# Mutating an antibody Fv against a sulfite reductase

The target is a sulfite reductase from Desulfobacterales, possibly just one domain of it.

Target sequence: MAEATFQGKTFTIDEDGFLEDYETGKCEEWIQFVKDQEGIDELNDEHRKVLNVLQDYYEKNGIAPMVRVLSKVTKFKLKHIYELFPSGPGKGACKMAGLPKPTGCV

Starting Fv: VH: EVQLVQSGAEVKKPGESLKISCKGSGYKFEYRWIGWVRQMPGKGLEWMGIIYPKNSDTRYSPSFQGQVTISADKSISTAYLQWSSLKASDTAMYYCARLKGKYLIFEFWGQGTLVTVSS VL: DIVMTQSPDSLAVSLGERATINCKSSQSLYNSDREIERLAWYQQKPGQPPKLLIYWADSRQSGVPDRFSGSGSGTDFTLTISSLQAEDVAVYYCQQAFRLPLTFGQGTKVEIK

Predicted structure:
Amino acid sequence: MAEATFQGKTFTIDEDGFLEDYETGKCEEWIQFVKDQEGIDELNDEHRKVLNVLQDYYEKNGIAPMVRVLSKVTKFKLKHIYELFPSGPGKGACKMAGLPKPTGCV
Amino acid sequence: EVQLVQSGAEVKKPGESLKISCKGSGYKFEYRWIGWVRQMPGKGLEWMGIIYPKNSDTRYSPSFQGQVTISADKSISTAYLQWSSLKASDTAMYYCARLKGKYLIFEFWGQGTLVTVSS
Amino acid sequence: DIVMTQSPDSLAVSLGERATINCKSSQSLYNSDREIERLAWYQQKPGQPPKLLIYWADSRQSGVPDRFSGSGSGTDFTLTISSLQAEDVAVYYCQQAFRLPLTFGQGTKVEIK
């Protein structure tokens, strides 16, 4: 168990840098922290659409959606999701959304 | 706006050392890979290596491994390419470039540094 | 190492006409996990650094005119300039981004006929 601090907030993270507590991670400071680590210059409406879909799905189902589901709901092809999130839907988008490390579906 | 500004042209003699620089601005420097590309006079492009400034993870082309040192000082947003002993065959244009996302594609390029090595 | 071979080595095209440059790789550049062709095209005008035109085989970089397009898959790729302009005189390079070491094609010089 490790800690990270960004803009005055402290986060508890696992060994792969994912948030350990989703309620803490659902905040703008966490999103901006991961944005910098991803090497994204600025977040746009398409980034926000992906994050919102992930958070809504997780809140309803308790797990991250499969990549095919994410792609279908956002109407973004996998190639475009990698364009938006260089580390991809799991290590990029799910992490930024504050979701726990995916266990095999993303 | 993203910019990469390289140090000025160099005229050197064989055996001399040299360190050229590439300063990045307009983005979070330490979170983006920087690569170095050589272009010998009248020739094509050759990948030399890449570095991730945050942790200094450095990957060299086999052709340049042990021939140059790639480094970065993230506190001043600057990457470096360095020779301990120049050869005449090192005469070339040297470019730095920022990679696109985490992919191995050169998105933004510096203006180049001409290195001339002659007796 | 993945060998990148361009054709032709040089090309002369009349203003307003189509220019076509081919690039072949010694191995497939298709990344099936991400559904991406790992190929880029660069333009290098005389006395200037290279400039990214096309990434992932067919995606146009921001600020690149729409007369530039990329196509192809696997090992065979094409850069097309639909209506050549005077400012398009340059050397064009393909580059595989599939694995290290990164490798470029030998370049194709485009001139006005």

The site has two parts. An acidic patch runs from helical D36, Q37 and E38 into a loop carrying G39 and D41. The other part presents L78, K79, Y82 and E83 on a helix, followed by P86 and S87 in a loop.

Antibody residues always carry VH or VL and are numbered sequentially along each chain; unprefixed residues belong to the target. The parent is the best design so far. Every structure and binding outcome here is computed, and nothing has been measured.

## 1. VH G101S/K102L

In CDR-H3, VH G101 grazes P86, while VH K102 hydrogen-bonds to the Q37 backbone and lies against E38 and P86. Computed binding goes down sharply, and the mutant has no reliable pose. Leucine cannot donate a side-chain hydrogen bond, and serine restricts the backbone more than glycine, so either could be responsible.

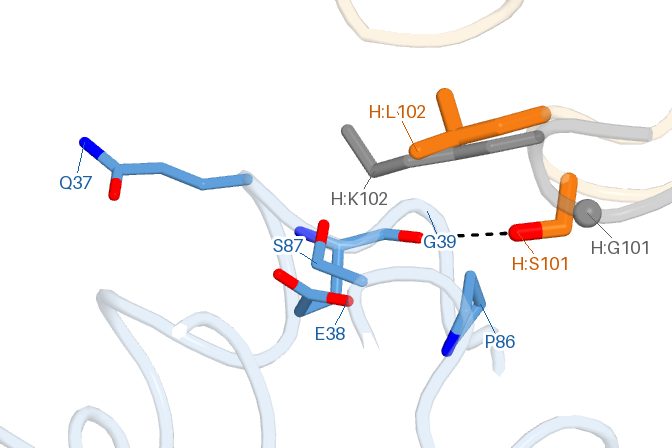
VH G101S/K102L near Q37, E38 and P86, with old side chains gray, new ones orange and target residues blue. The close-ups each come from a single predicted structure, whose polar contacts are dashed; the description keeps to bonds found in a majority of the models.

## 2. VH Y31N/R32S

In CDR-H1, VH Y31 covers D36 and Q37. VH R32 rests on G39, hydrogen-bonds to its backbone and forms a salt bridge with D41. The mutant underperforms in silico. VH N31 keeps touching D36 and bonds to its backbone but leaves Q37, VH S32 hardly reaches G39, and VH K102 comes off E38. The smaller side chains probably cover too little of the patch.

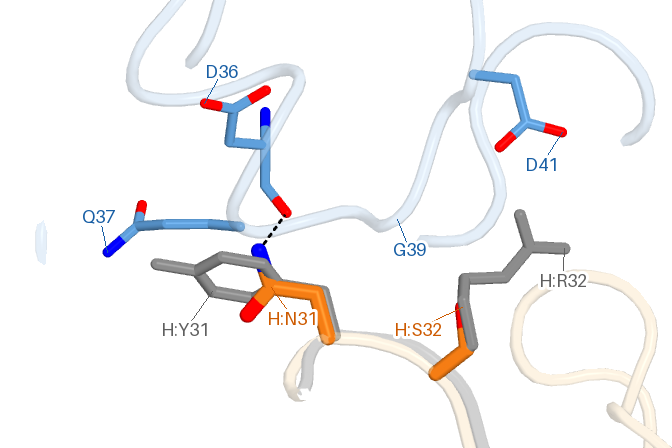
VH Y31N/R32S beside D36, Q37, G39 and D41.

## 3. VH K28Y/K102Y

VH K28 in CDR-H1 makes a salt bridge with D36, and VH K102 sits among Q37, E38 and P86. The result is a large predicted loss, with no trustworthy placement of the Fv. Removing two positive charges that face an acidic surface is a plausible cause, as is the added bulk.

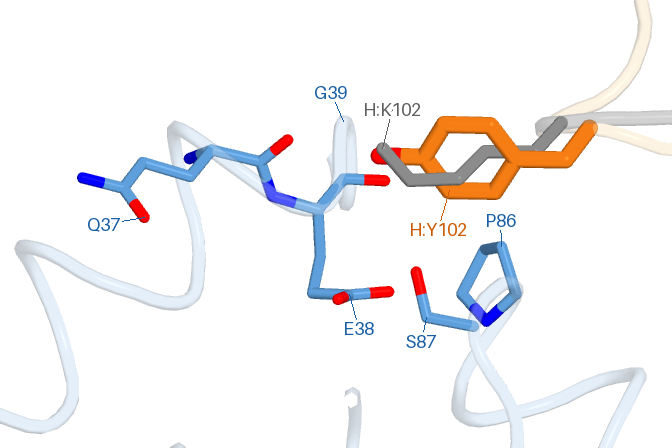
VH K102Y overlaid on the parent's pose, near Q37, E38 and P86.

## 4. VH Y27R/VL E35D

VH Y27 only brushes D41, and VL E35 in CDR-L1 leans on L78. The pair is predicted to diminish binding severely, and the pose becomes uncertain. Such modest contacts do not explain this. The tyrosine may support the shape of CDR-H1, and aspartate may be too short to reach L78.

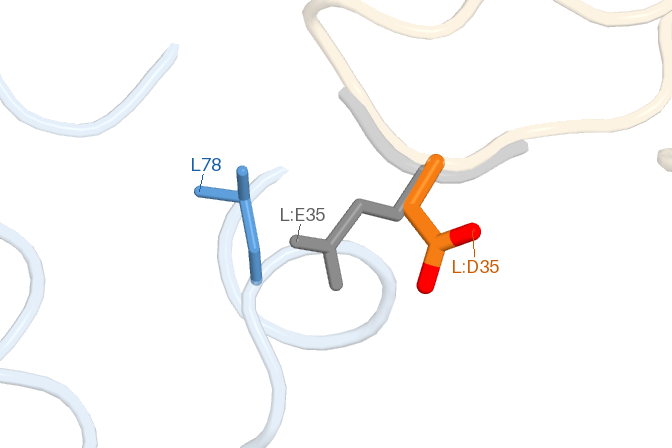
VL E35D next to L78.

## 5. VH R98Y/VL W56Y

VH R98, at the base of CDR-H3, pairs with D41. VL W56 in CDR-L2 lies across K79 and E83 and makes a backbone hydrogen bond with K79. This mutant underperforms badly in silico and finds no convincing pose. Losing a salt bridge while shrinking an aromatic platform likely weakens both halves of the interface.

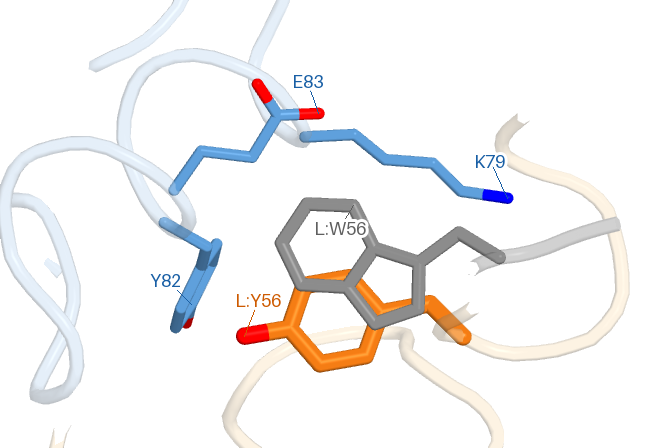
VL W56Y facing K79, Y82 and E83.

## 6. VH R32H/VL R34K

VH R32 engages G39 and D41, while VL R34 in CDR-L1 rests against Y82. Computed binding goes up, and this becomes the parent. VL K34 stays on Y82. VH H32 stays on G39 but gives up the hydrogen bond and the D41 salt bridge. The contacts do not account for the gain, but that bridge appears dispensable, perhaps because VH R98 also pairs with D41.

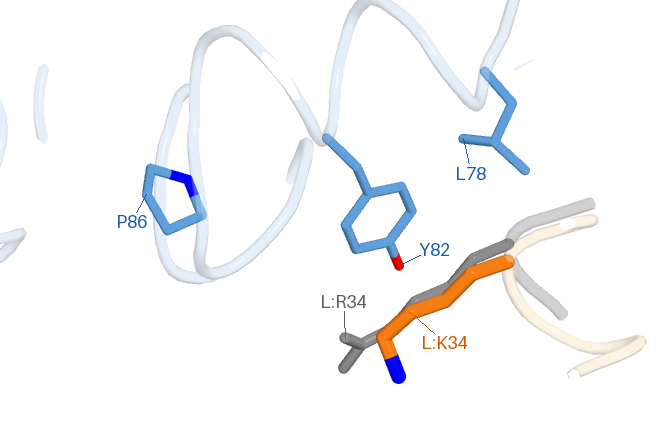
VL R34K near L78, Y82 and P86.

## 7. VH K102H/VL Y55R

In this parent VH K102 touches E38 and P86, and the framework residue VL Y55 contacts and hydrogen-bonds to E83. A large predicted loss follows. VL R55 forms a salt bridge with E83, but VH H102 only skims its neighbors. VH Y103 also loses a hydrogen bond to the P86 backbone, and VL W56 comes off E83. The new charge pair seems unable to offset a looser fit.

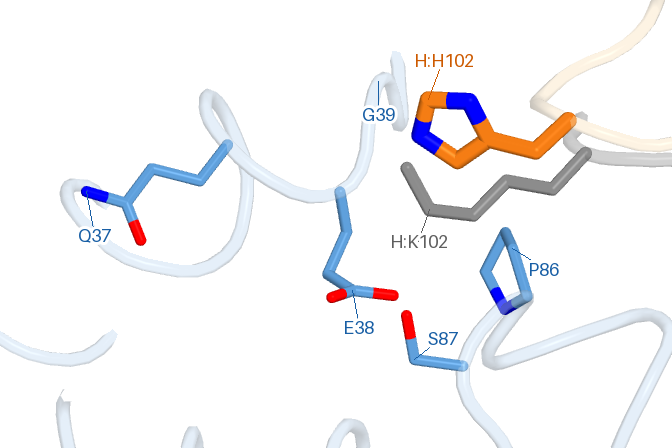
VH K102H near Q37, E38, G39 and P86.

## 8. VH Y103F/F106P

Both positions are in CDR-H3. VH Y103 sits on Y82 and P86 and bonds to the P86 backbone, while VH F106 has no lasting target contact. The mutant outperforms the parent in silico and replaces it. VH F103 keeps both ring contacts without the hydroxyl, suggesting that nonpolar surface is what matters here. VH P106 makes no steady contact either, though it might stiffen the loop.

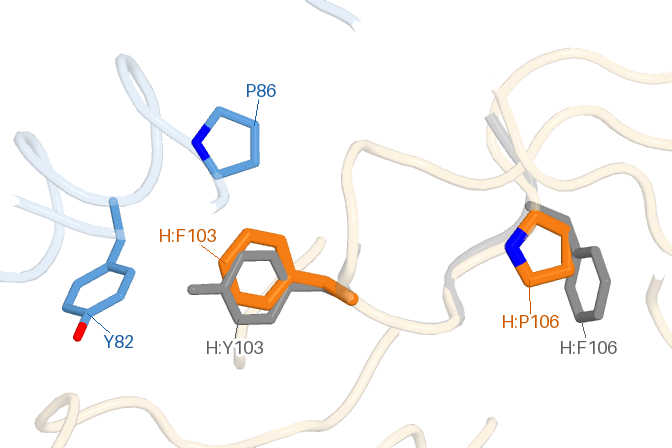
VH Y103F/F106P, shown with Y82 and P86.

## 9. VH Y31S/VL E35R

VH Y31 spans D36 and Q37, and VL E35 touches L78. Computed binding goes down steeply. VH S31 and VH H32 gain hydrogen bonds to the backbones of D36 and G39, respectively, but the tyrosine's packing is gone. VL R35 leaves L78 and just grazes K79, a like charge. The added bonds are probably poor compensation for the lost surface.

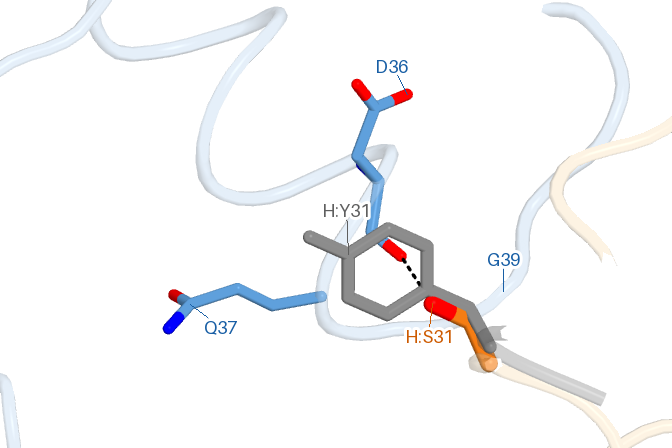
VH Y31S beside D36, Q37 and G39.

## 10. VH Y31E/R98Q

These mutations replace the ring over D36 and Q37 and the arginine paired with D41. They are predicted to diminish binding greatly, leaving no dependable pose. Both make the Fv more negative opposite the acidic patch, so repulsion is a reasonable guess.

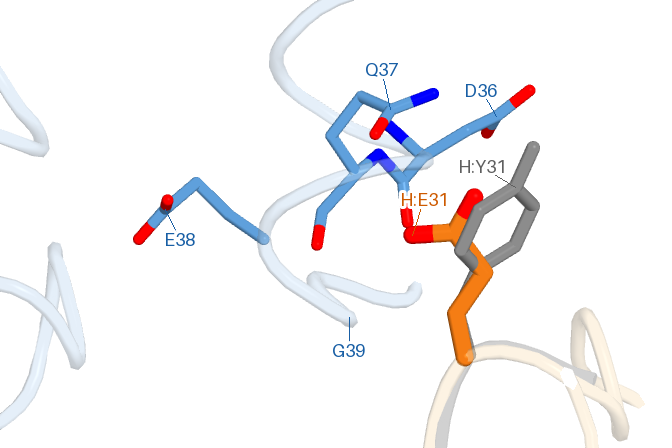
VH Y31E overlaid on the parent's pose, near D36, Q37 and E38.

## 11. VH Y31R/VL I36L

VH Y31 lies on D36 and Q37, and VL I36 in CDR-L1 now touches both K79 and Y82. In silico, the mutant underperforms by a wide margin. VH R31 looks well connected, contacting D36, Q37 and G39, with a salt bridge and a hydrogen bond to D36. However, VL L36 loses Y82, VH F103 loses P86, and VL W56 loses its bond to K79. VH H32 trades packing on G39 for a backbone hydrogen bond. Either mutation may shift the Fv enough to spoil the wider fit.

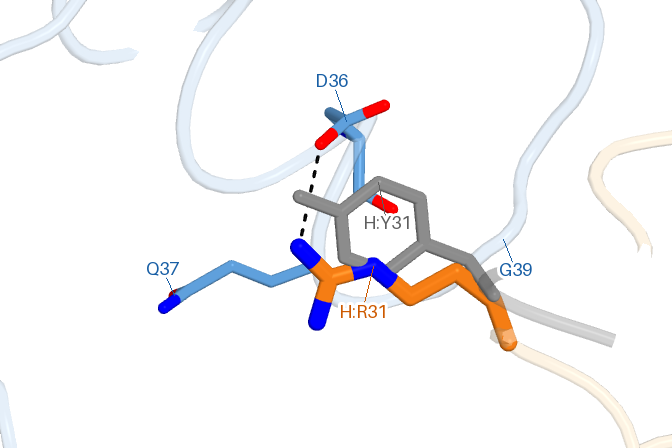
VH Y31R beside D36, Q37 and G39.

## 12. VH K28V/VL E35D

VH K28 supplies the salt bridge to D36, and VL E35 the contact with L78. This is a predicted loss. VH V28 scarcely reaches D36, and VL D35 leaves L78 for a glancing contact with K79. Both positions probably need length, and VH 28 a positive charge too.

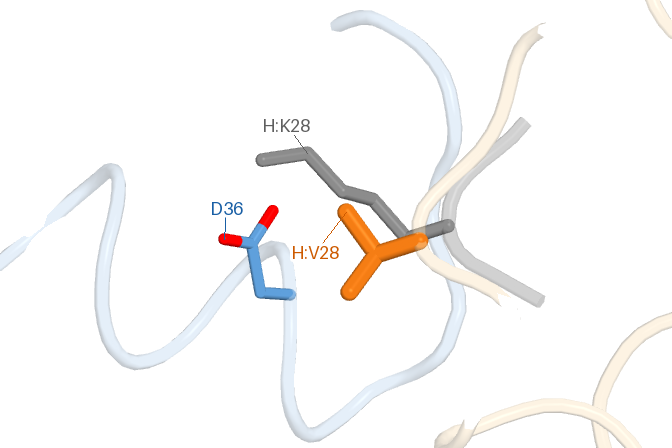
VH K28V next to D36.

## 13. VH H32Y/VL I36Q

VH H32 rests on G39, and VL I36 on K79 and Y82. Computed binding goes far down, and the complex cannot be placed with confidence. Tyrosine may be too broad and rigid for a spot that accepts histidine or flexible arginine, while glutamine puts a polar group into a nonpolar contact.

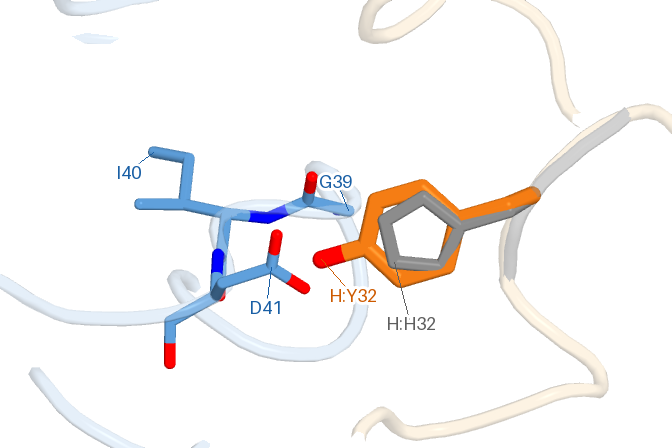
VH H32Y overlaid on the parent's pose, near G39, I40 and D41.

## 14. VH E107Q/VL R38M

Neither VH E107 in CDR-H3 nor VL R38 in CDR-L1 touches the target consistently. The pair is predicted to boost binding and is carried forward. The new side chains also stay off the target, but VH K100 gains a salt bridge with E83, and VH K102 again bonds to the Q37 backbone. The effect looks indirect: neutralizing nearby charges may free these lysines to face the target.

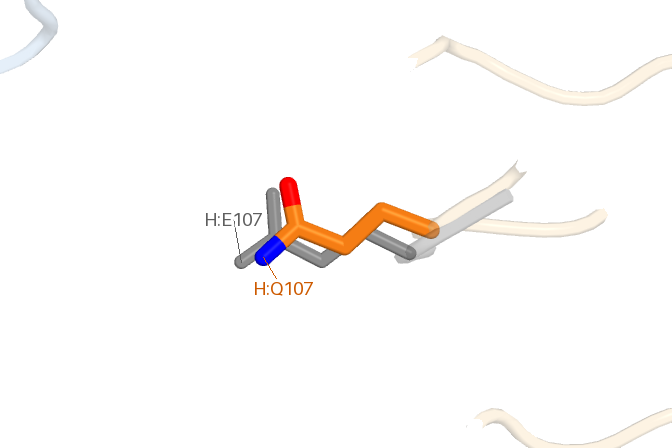
VH E107Q, with no target residue close enough to draw.

## 15. VL Y55H/S59T

VL Y55 lies against E83 and hydrogen-bonds to it, while VL S59 in CDR-L2 brushes K79. Computed binding is essentially unchanged, so the parent stays. VL H55 keeps the hydrogen bond without the packing, and VL T59 remains peripheral. The hydrogen bond may be the more useful part of the tyrosine's contribution.

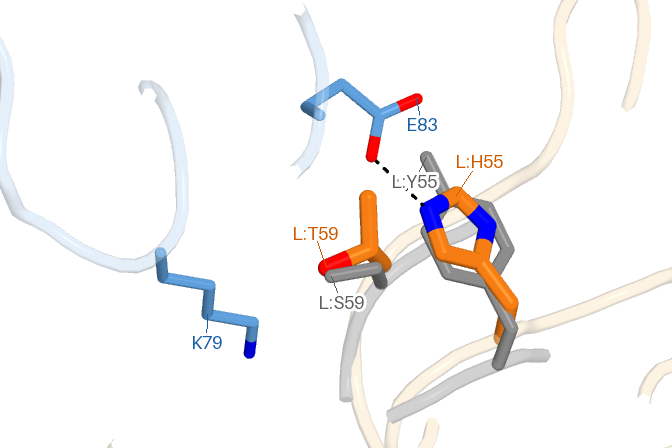
VL Y55H/S59T near K79 and E83.

## 16. VH Y52H/R98K

VH Y52 in CDR-H2 has a faint contact with Q37, and VH R98 pairs with D41. The predicted loss is large. Neither new residue holds a steady target contact, even though lysine keeps the charge. Arginine's reach and broad guanidinium group are probably needed for D41, though the VH 52 mutation may contribute.

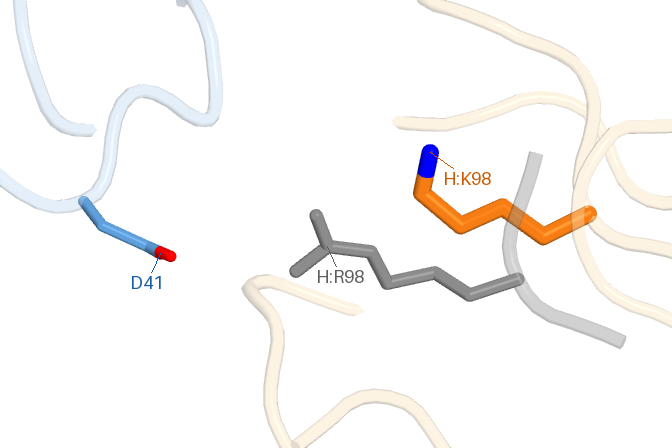
VH R98K, shown with D41.

## 17. VL W56N/D58W

VL W56 now spans K79, Y82 and E83, and its CDR-L2 neighbor VL D58 forms a salt bridge with K79. The mutant underperforms heavily in silico, with no credible pose. Asparagine cannot cover the same surface and tryptophan cannot pair with a positive charge, so the hold on this helix likely fails.

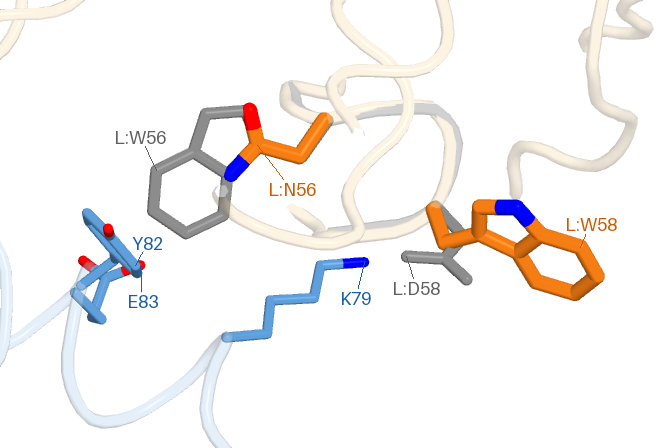
VL W56N/D58W overlaid on the parent's pose, near K79, Y82 and E83.

## 18. VH Y31K/Y52D

VH Y31 covers D36 and Q37, with VH Y52 at the edge of Q37. These mutations are predicted to diminish binding sharply. VH K31 touches G39 and salt-bridges to D36, but leaves Q37, and VH D52 makes no stable contact. VH R98 loses D41, and VH K102 loses both Q37 and E38. As with VH R31, a new bridge to D36 comes with losses elsewhere, suggesting that the tyrosine helps seat the Fv.

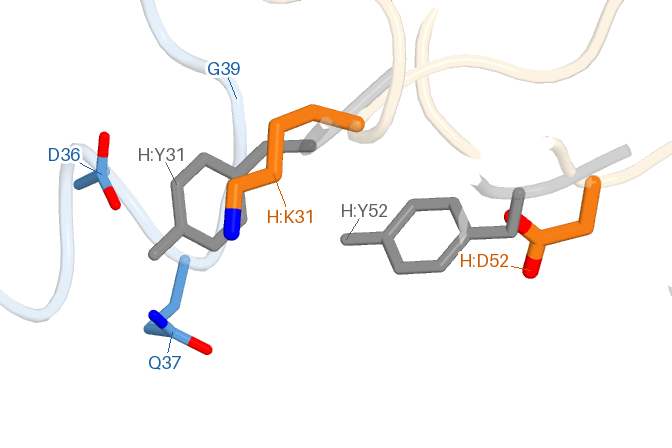
VH Y31K/Y52D near D36, Q37 and G39.

## The best design and what the target wants

Mutant 14 is the best overall, combining VH R32H/Y103F/F106P/E107Q with VL R34K/R38M. Its interface is confidently modelled, and its predicted binding is far better than that of the starting Fv.

Final Fv: VH: EVQLVQSGAEVKKPGESLKISCKGSGYKFEYHWIGWVRQMPGKGLEWMGIIYPKNSDTRYSPSFQGQVTISADKSISTAYLQWSSLKASDTAMYYCARLKGKFLIPQFWGQGTLVTVSS VL: DIVMTQSPDSLAVSLGERATINCKSSQSLYNSDKEIEMLAWYQQKPGQPPKLLIYWADSRQSGVPDRFSGSGSGTDFTLTISSLQAEDVAVYYCQQAFRLPLTFGQGTKVEIK

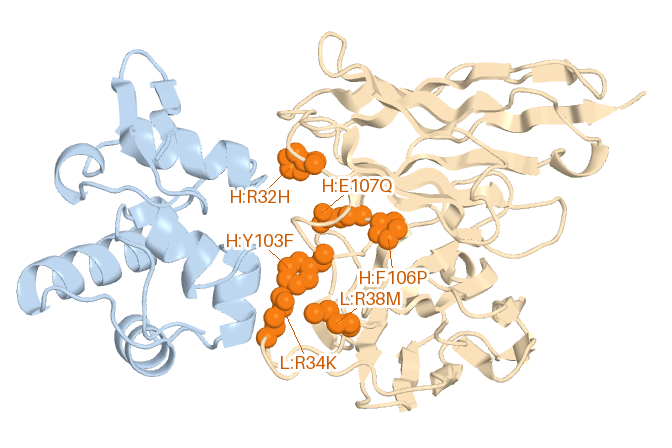
The final complex, with the target pale blue, the Fv pale orange and side chains that differ from the start as orange spheres.

Every mutant carries two mutations, so preferences at single positions are inferences. At the acidic patch, the predictions favor long, positive side chains: VH K28 for D36, VH R98 for D41, and VH K102 for E38 and the Q37 backbone. They also favor tyrosine at VH 31, over D36 and Q37, and histidine at VH 32, against G39.

On the other half, they favor nonpolar surface from VL W56, VL I36 and VH F103 across K79, Y82 and P86, flanked by the long side chains of VL K34 on Y82 and VL E35 on L78. K79 pairs with acidic VL D58, while E83 takes VH K100 and a hydrogen bond from tyrosine or histidine at VL 55. Just off the interface, proline at VH 106 and neutral residues at VH 107 and VL 38 accompany predicted gains.

The predictions argue against shrinking VH Y31 or VL W56, replacing VH K28, VH R98 or VH K102, adding negative charge opposite the acidic patch, and chasing a new salt bridge at the expense of the surrounding fit.